Client: Which surface of the target does this antibody Fv cover?

Consultant: It covers neighbouring helices and strands of a lipoate–protein ligase from a Spirochaetaceae bacterium, along with a short loop. All structures and binding outcomes here are computed, not measured.

Client: The target sequence is: MRIETMGKPEGCKLLRVSVELSDPAGSDSLIGWISVRGDFFAVPEEGFEALGKSLSGVRVRDLAEVFETQARKLGIKTLGISGQALQSLIEGNFHGR

The starting design is: VH: QVQLVQSGAEVKKPGSSVKVSCKASGGIFDVIAFSWVRQAPGQGLEWMGWINRLTGITNYAQKFQGRVIITADESSNTAYMELNSLKSEDTAVYYCAKVLFEKDEEEGRYQPEGLDIWGQGTMVTVSS VL: DIVLTQTPLSLPVSLGDQASISCRSSQSLVDSNGDNRLHWYLQKPGQSPKLLIYKASNRFSGVPDRFSGSGSGTDFTLKISRVEAEDLGVYFCSQNVNLLHNTFGAGTKLELK

Predicted starting complex, target first:
């Protein structure tokens, strides 16, 4: 299932998130791929791309922790984006608000 | 270009285990995920499972669930496949392969595609 | 599991012939992006498989343009416009419509008459 969501979580830029999830969509769903757009800062670009690929196979409920762990391990500096922001935007899509 | 080099051939007895290694050349960003695929003599290809080397997360084919353990050593850029409780029908060439992640330029997404780089294969023979 | 059925299992040819190999899926291979997640591999005698075509019709880098892939949904075809000696071997189709799981067809052996 493909999900599109958009929002401006606290401390973040406006984020547009696209994600493919295993069925049924929910916090236990596996991420197939994830893409995020916005005016956030993430360097180095090659590292951020690898971080995105590293999220393949991650459960939505673990997205925040894995994102932050991988960003730290790969030496990726971010501003205006966070693992919690991505997870909250995706999970918010499951139930409406 | 990335290369995958596997450990040498092994002869095993029924009931034992085998652990095959697959070392990738290049840096930590060149291979994100490995698949393991086997081929019994004169037979087709059989997908066994997948590992994301950065997170250690795995997915296994149902047939191998409970018998296969796929791991990765991030520091050595090496993946491992361990198959337990070996039987004669486990005699096969075991391949590791790199998962292709292709970028969609319009959306900037990277998604797993086919298997673009394959190791040389490791023959595992199970006989009494 | 999604089952891939290849026909024929053996395809005898003469060099210079056109060859056509079919792969049928038990389920649609169209993903949520509209892409057909079917891939083709060639395994030459004594070698590891090599990727030829990904997502039904995209030639992988270095693959000659005499190879073409087509089809959608459940029915897919690999064509070789003029068979050369280096094209002999076993062709496998594979799918990953769920992205994290794969299956393979049984293979089609392309061989000389």

Numbering runs sequentially along each chain. H: and L: mark the binder's heavy and light chains, and target residues have no prefix.

The first trial changes H:Leu54 to Arg, H:Tyr110 to Phe, L:Ser32 to Asn and L:Leu99 to Phe. H:Leu54 touches Ser54, and its backbone hydrogen-bonds to Gln70 and Lys73. H:Tyr110 bonds to Glu49, L:Ser32 bonds to Glu20, and L:Leu99 meets Glu20 and Gly32. Is predicted binding worse or better?

Consultant: Neither, so the start remains the reference, our running best. H:Arg54 keeps the Gln70 bond, H:Phe110 loses the Glu49 bond, L:Asn32 still bonds to Glu20, and L:Phe99 reaches Trp33. Gains and losses may cancel.

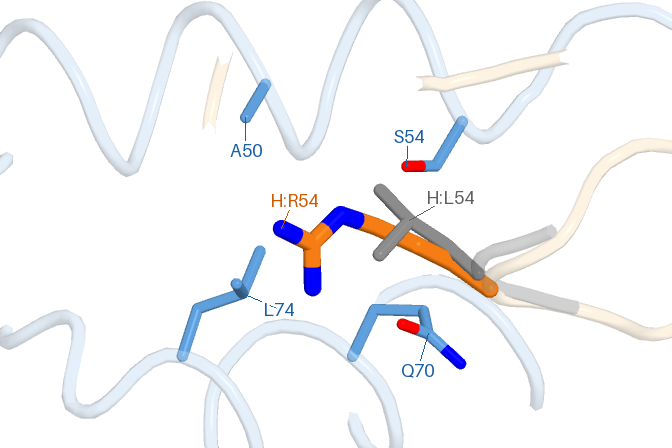
H:Leu54 to Arg near Ser54, Gln70 and Leu74, with the old side chain gray, the new orange and target residues blue. In every panel, a dashed line is a polar contact in that particular model; the text goes by what most predictions agree on, which may be fewer bonds.

Client: What's the verdict on H:Leu54 to Phe with L:Leu99 to Glu, replacing those same leucines?

Consultant: Unfavorable: much weaker predicted binding. Position H:54 loses its backbone bonds, and H:Asn52 loses those to Lys53 and Ser56. L:Glu99 leaves Glu20, perhaps repelled by its charge. Either mutation could be responsible.

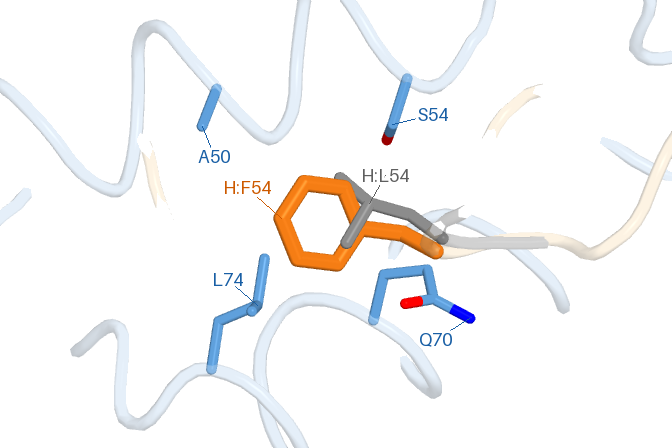
H:Leu54 to Phe near Ser54, Gln70 and Leu74.

Client: Describe the effect of H:Leu54 to Ile, beside Ser54, with H:Tyr110 to Phe, beside Glu49 and Lys53.

Consultant: Predicted affinity falls. Both keep side-chain contact but lose their hydrogen bonds. Since H:Phe110 also appears in the neutral first trial, I suspect isoleucine, whose branching near the backbone may disturb the loop.

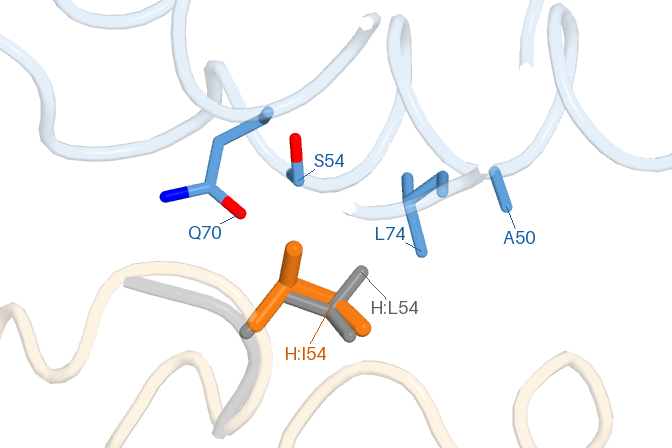
H:Leu54 to Ile near Ser54, Gln70 and Leu74.

Client: L:Leu99 lies against Glu20 and Gly32. Is binding worse or better with L:Leu99 to Pro alone?

Consultant: Better, as modelled, and this becomes the reference. Proline keeps those contacts, while neighbouring L:Leu100 gains Gly32 and Ser56. The rigid ring probably settles the loop in a useful shape.

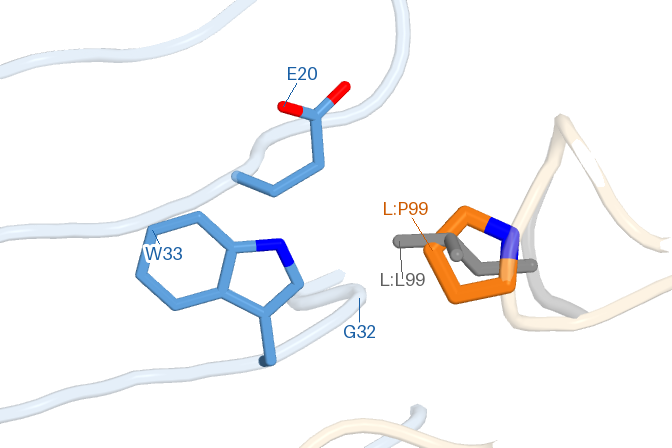
L:Leu99 to Pro near Glu20, Gly32 and Trp33.

Client: L:Leu100 now touches Leu30, Gly32, Ser56 and Gly57. What's the verdict on L:Leu100 to Gly?

Consultant: Unfavorable: weaker predicted binding. Glycine makes no lasting contact, suggesting that leucine usefully fills the space between the target's strand and loop.

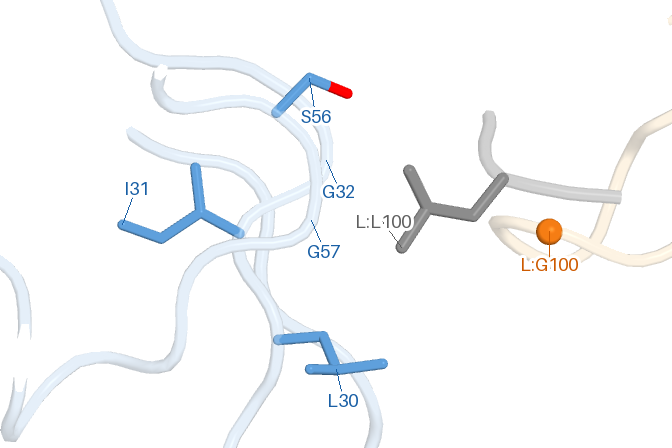
L:Leu100 to Gly near Leu30, Gly32, Ser56 and Gly57.

Client: Take H:Phe101 to Trp, H:Pro112 to Leu, L:Asn33 to Ser and L:Pro99 to Gly. In order, the originals rest on Lys53, graze Gly32 and Ser56, bond to Arg2, and meet Glu20 and Gly32. How does affinity change?

Consultant: Predicted affinity falls sharply. The Lys53 and Arg2 contacts survive, but both proline replacements disengage, and L:Leu100 loses Gly32 and Gly57. Looser loops are one plausible cause, though no mutation is isolated.

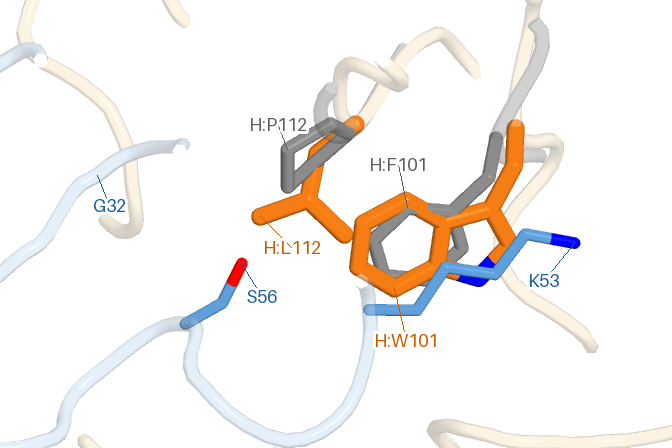
H:Phe101 to Trp and H:Pro112 to Leu near Gly32, Lys53 and Ser56.

Client: H:Phe29 covers Glu46, Gly47, Ala50 and Leu74, while H:Gly108 brushes Ser35. Is binding worse or better with H:Phe29 to Met and H:Gly108 to Tyr?

Consultant: Neither in the prediction, so the reference stays. Methionine retains only Glu46, and H:Glu107 loses its salt bridge to Arg2. Tyrosine reaches Arg37, which may compensate.

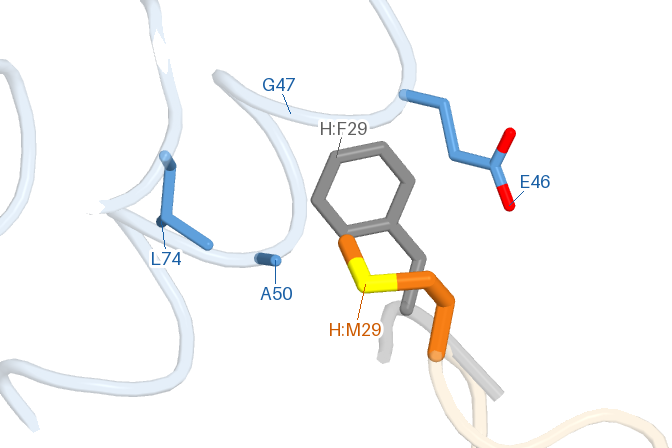
H:Phe29 to Met near Glu46, Gly47, Ala50 and Leu74.

Client: What's the verdict on L:Asn58 to Thr, where asparagine has no stable target contact?

Consultant: Indifferent: no real predicted change. Threonine also stays clear of the target and is not kept.

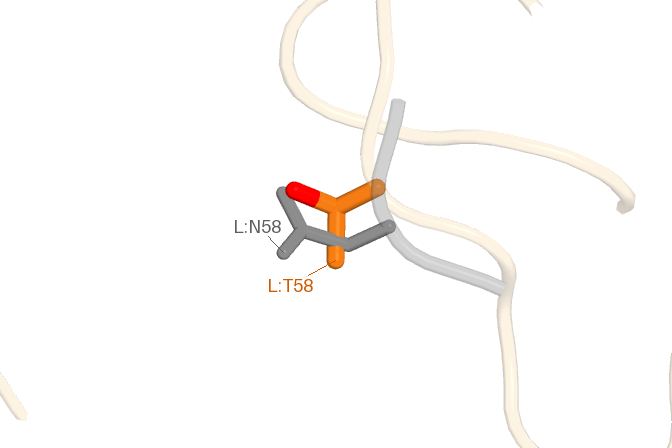
L:Asn58 to Thr, with no target residue near enough to draw.

Client: Describe the effect of H:Phe101 to Asp, against Lys53, with H:Gly108 to Asn, at the edge of Ser35.

Consultant: Predicted affinity falls, although H:Asn108 gains a backbone bond to Ser35 and contact with Arg37. Aspartate touches Lys53 without forming a salt bridge, so it may be a poor substitute for a ring against lysine's hydrocarbon stem.

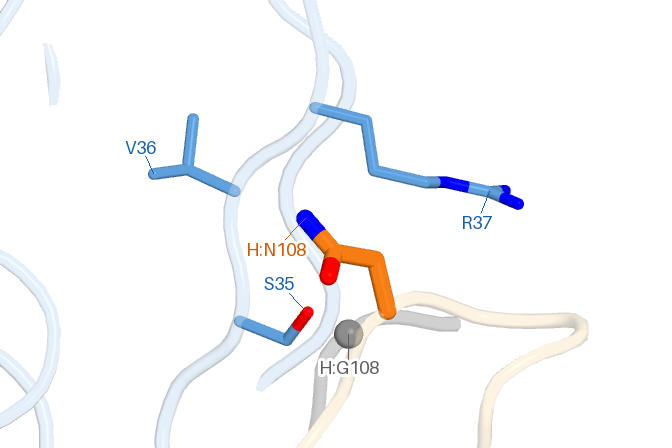
H:Gly108 to Asn near Ser35, Val36 and Arg37.

Client: Is binding worse or better with H:Gly108 to Ile, again by Ser35, and L:Leu100 to Tyr, between Leu30 and Gly57?

Consultant: Far worse, as computed. Isoleucine only skims Ser35. Tyrosine bonds to the backbone of Ile31 and Gly32, but H:Asn52 loses its Ser56 bond and H:Leu54 its Lys73 bond. The larger ring may shift the binder, though isoleucine could contribute.

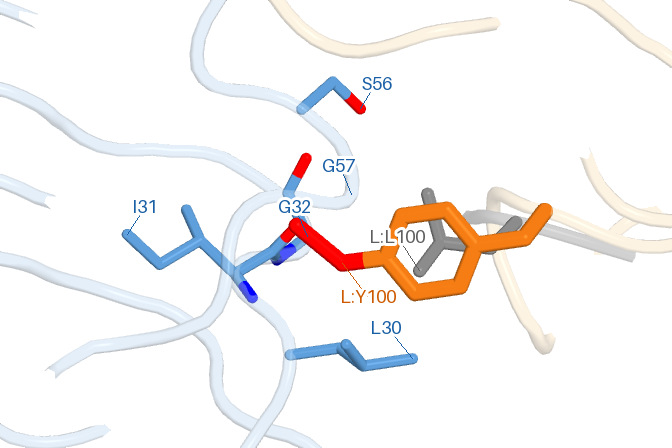
L:Leu100 to Tyr near Leu30, Ile31, Gly32 and Gly57.

Client: H:Asn52 bonds to the backbone of Lys53, Ser54 and Ser56, and H:Phe101 leans on Lys53. What's the verdict on H:Asn52 to Ser with H:Phe101 to Glu?

Consultant: Unfavorable: much weaker predicted binding. Serine loses those bonds, probably being too short, and glutamate forms no salt bridge with Lys53. Both may matter.

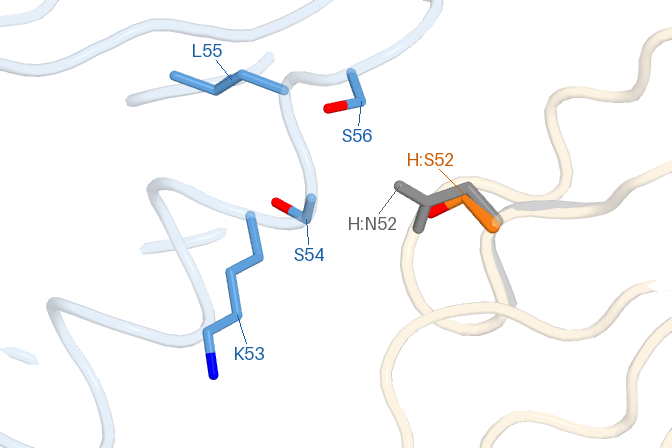
H:Asn52 to Ser near Lys53, Ser54 and Ser56.

Client: Describe the effect of H:Phe101 to Leu alone, at that Lys53 contact.

Consultant: Predicted affinity falls steeply. Leucine still touches Lys53, while H:Asn52 loses its Ser56 bond. Hydrophobicity alone seems insufficient. Phenylalanine's particular size and flat shape may matter, since the trial containing tryptophan also fares badly.

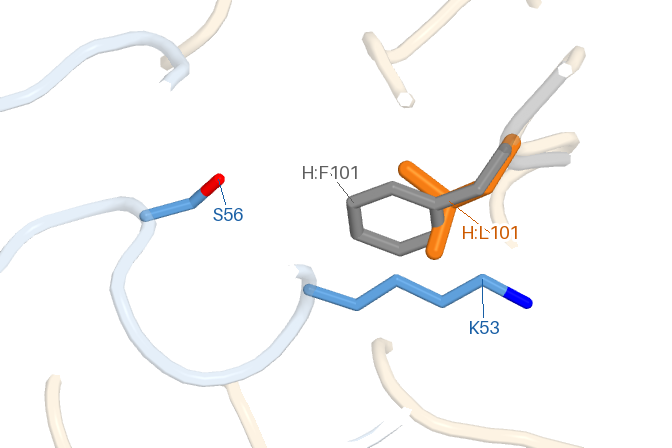
H:Phe101 to Leu near Lys53 and Ser56.

Client: H:Leu54 touches Ser54 and Leu74 and bonds to Gln70 and Lys73, while H:Pro112 skirts Gly32 and Ser56. Is binding worse or better with H:Leu54 to Ile and H:Pro112 to Trp?

Consultant: Far worse in the prediction. Isoleucine again loses the backbone bonds, and tryptophan finds no lasting contact. Removing proline may also reshape its loop.

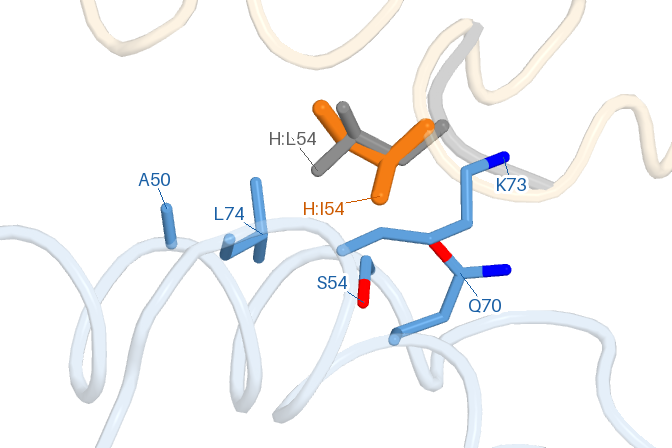
H:Leu54 to Ile near Ser54, Gln70, Lys73 and Leu74.

Client: What's the verdict on H:Ile28 to Thr, H:Asp104 to Asn, L:His101 to Phe and L:Asn102 to Arg? H:Ile28 grazes Leu74, and the others have no persistent target contact.

Consultant: Favorable: stronger predicted binding, and all four enter the reference. None of the new residues engages the target consistently, so contacts don't explain the gain.

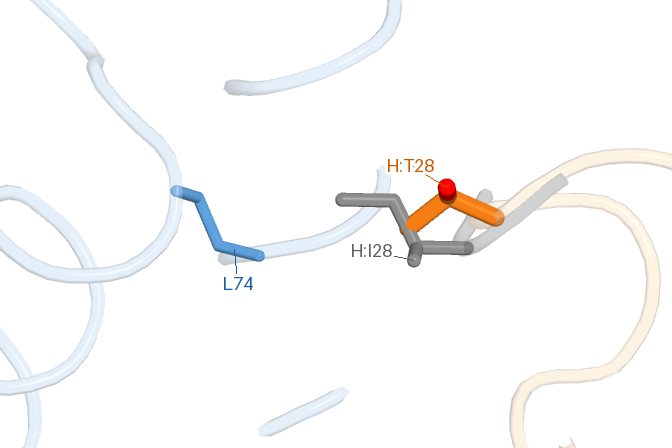
H:Ile28 to Thr near Leu74.

Client: Next come H:Asn52 to Tyr, H:Phe101 to Ala, L:Pro99 to Leu and L:Leu100 to Ala. The heavy-chain originals meet the stretch from Lys53 to Ser56, and the light-chain pair flanks Gly32. How does affinity change?

Consultant: Predicted affinity falls sharply. The complex cannot be placed reliably, so new contacts are unknown. Several supports probably disappear together.

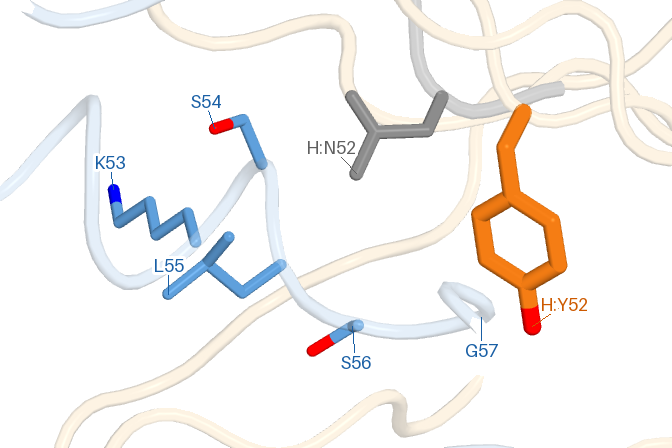
H:Asn52 to Tyr near Lys53, Ser54 and Ser56.

Client: On the current reference, is binding worse or better with L:Asn58 to Thr, still away from the interface?

Consultant: Neither; predicted binding is unchanged. Threonine again makes no stable contact and is left out.

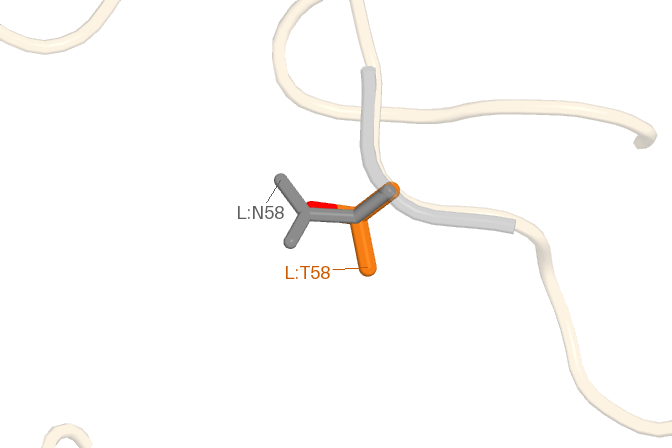
L:Asn58 to Thr, with no target residue within drawing range.

Client: H:Tyr110 lies along Glu49 and Lys53, bonding to Glu49. What's the verdict on H:Tyr110 to Trp?

Consultant: Indifferent: no real predicted change, so tyrosine stays. Tryptophan touches both residues without the hydrogen bond, suggesting that the hydroxyl is dispensable. H:Asn52 also loses its Ser56 bond, so that loss alone is unlikely to explain the earlier declines.

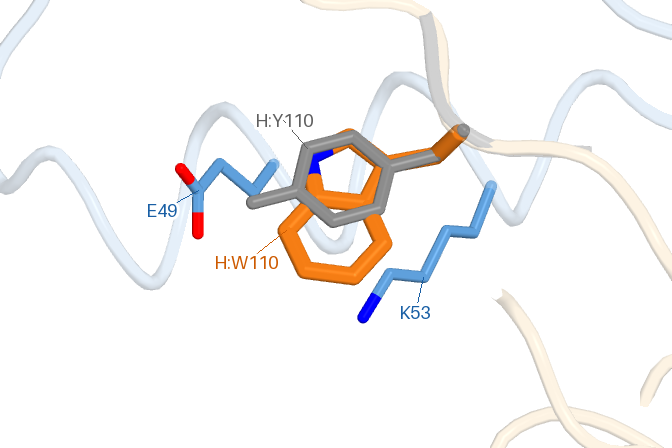
H:Tyr110 to Trp near Glu49 and Lys53.

Client: H:Ile57 touches Gly57 and Val58, while H:Glu113 has no lasting contact. Describe the effect of H:Ile57 to Leu with H:Glu113 to Ser.

Consultant: Predicted affinity rises, making this the reference. Leucine keeps only Val58, serine stays off the target, and H:Lys103 loses its salt bridge to Glu49. The contacts don't account for the improvement, and neither mutation can be credited alone.

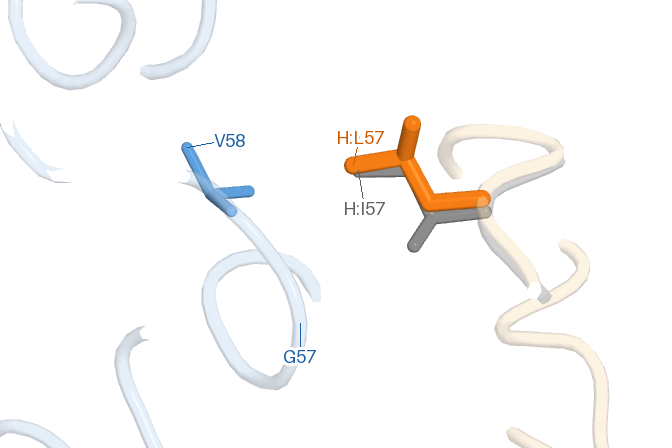
H:Ile57 to Leu near Gly57 and Val58.

Client: Which design is best overall?

Consultant: That one, with far better predicted binding than the start and a confidently modelled interface. It carries H:Ile28 to Thr, H:Ile57 to Leu, H:Asp104 to Asn, H:Glu113 to Ser, L:Leu99 to Pro, L:His101 to Phe and L:Asn102 to Arg.

Its sequence is: VH: QVQLVQSGAEVKKPGSSVKVSCKASGGTFDVIAFSWVRQAPGQGLEWMGWINRLTGLTNYAQKFQGRVIITADESSNTAYMELNSLKSEDTAVYYCAKVLFEKNEEEGRYQPSGLDIWGQGTMVTVSS VL: DIVLTQTPLSLPVSLGDQASISCRSSQSLVDSNGDNRLHWYLQKPGQSPKLLIYKASNRFSGVPDRFSGSGSGTDFTLKISRVEAEDLGVYFCSQNVNPLFRTFGAGTKLELK

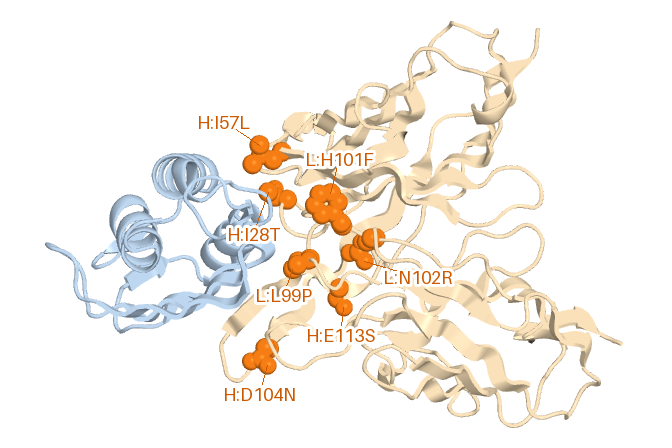
The whole final complex, with the target pale blue, the binder pale orange and side chains differing from the start as orange spheres.

Client: What does this target want from a binder?

Consultant: The predictions favor phenylalanine at H:101 against Lys53, proline at L:99 beside Glu20 and Gly32, and a medium-sized hydrophobic leucine at L:100 between Leu30 and Gly57. Single mutations support each. Combined trials also point to H:Asn52, whose amide bonds to the target's backbone, and H:Leu54, whose own backbone meets Gln70 and Lys73.

Either tyrosine or tryptophan suits H:110 over Glu49 and Lys53. The best design also retains H:Phe29 on the helices and polar partners for Arg2 and Glu20, though their individual worth is unsettled.

The predictions disfavor leucine at H:101 and glycine at L:100. Less certainly, they argue against acids at H:101, tyrosine at L:100, isoleucine or phenylalanine at H:54, and replacing H:Asn52 or H:Pro112.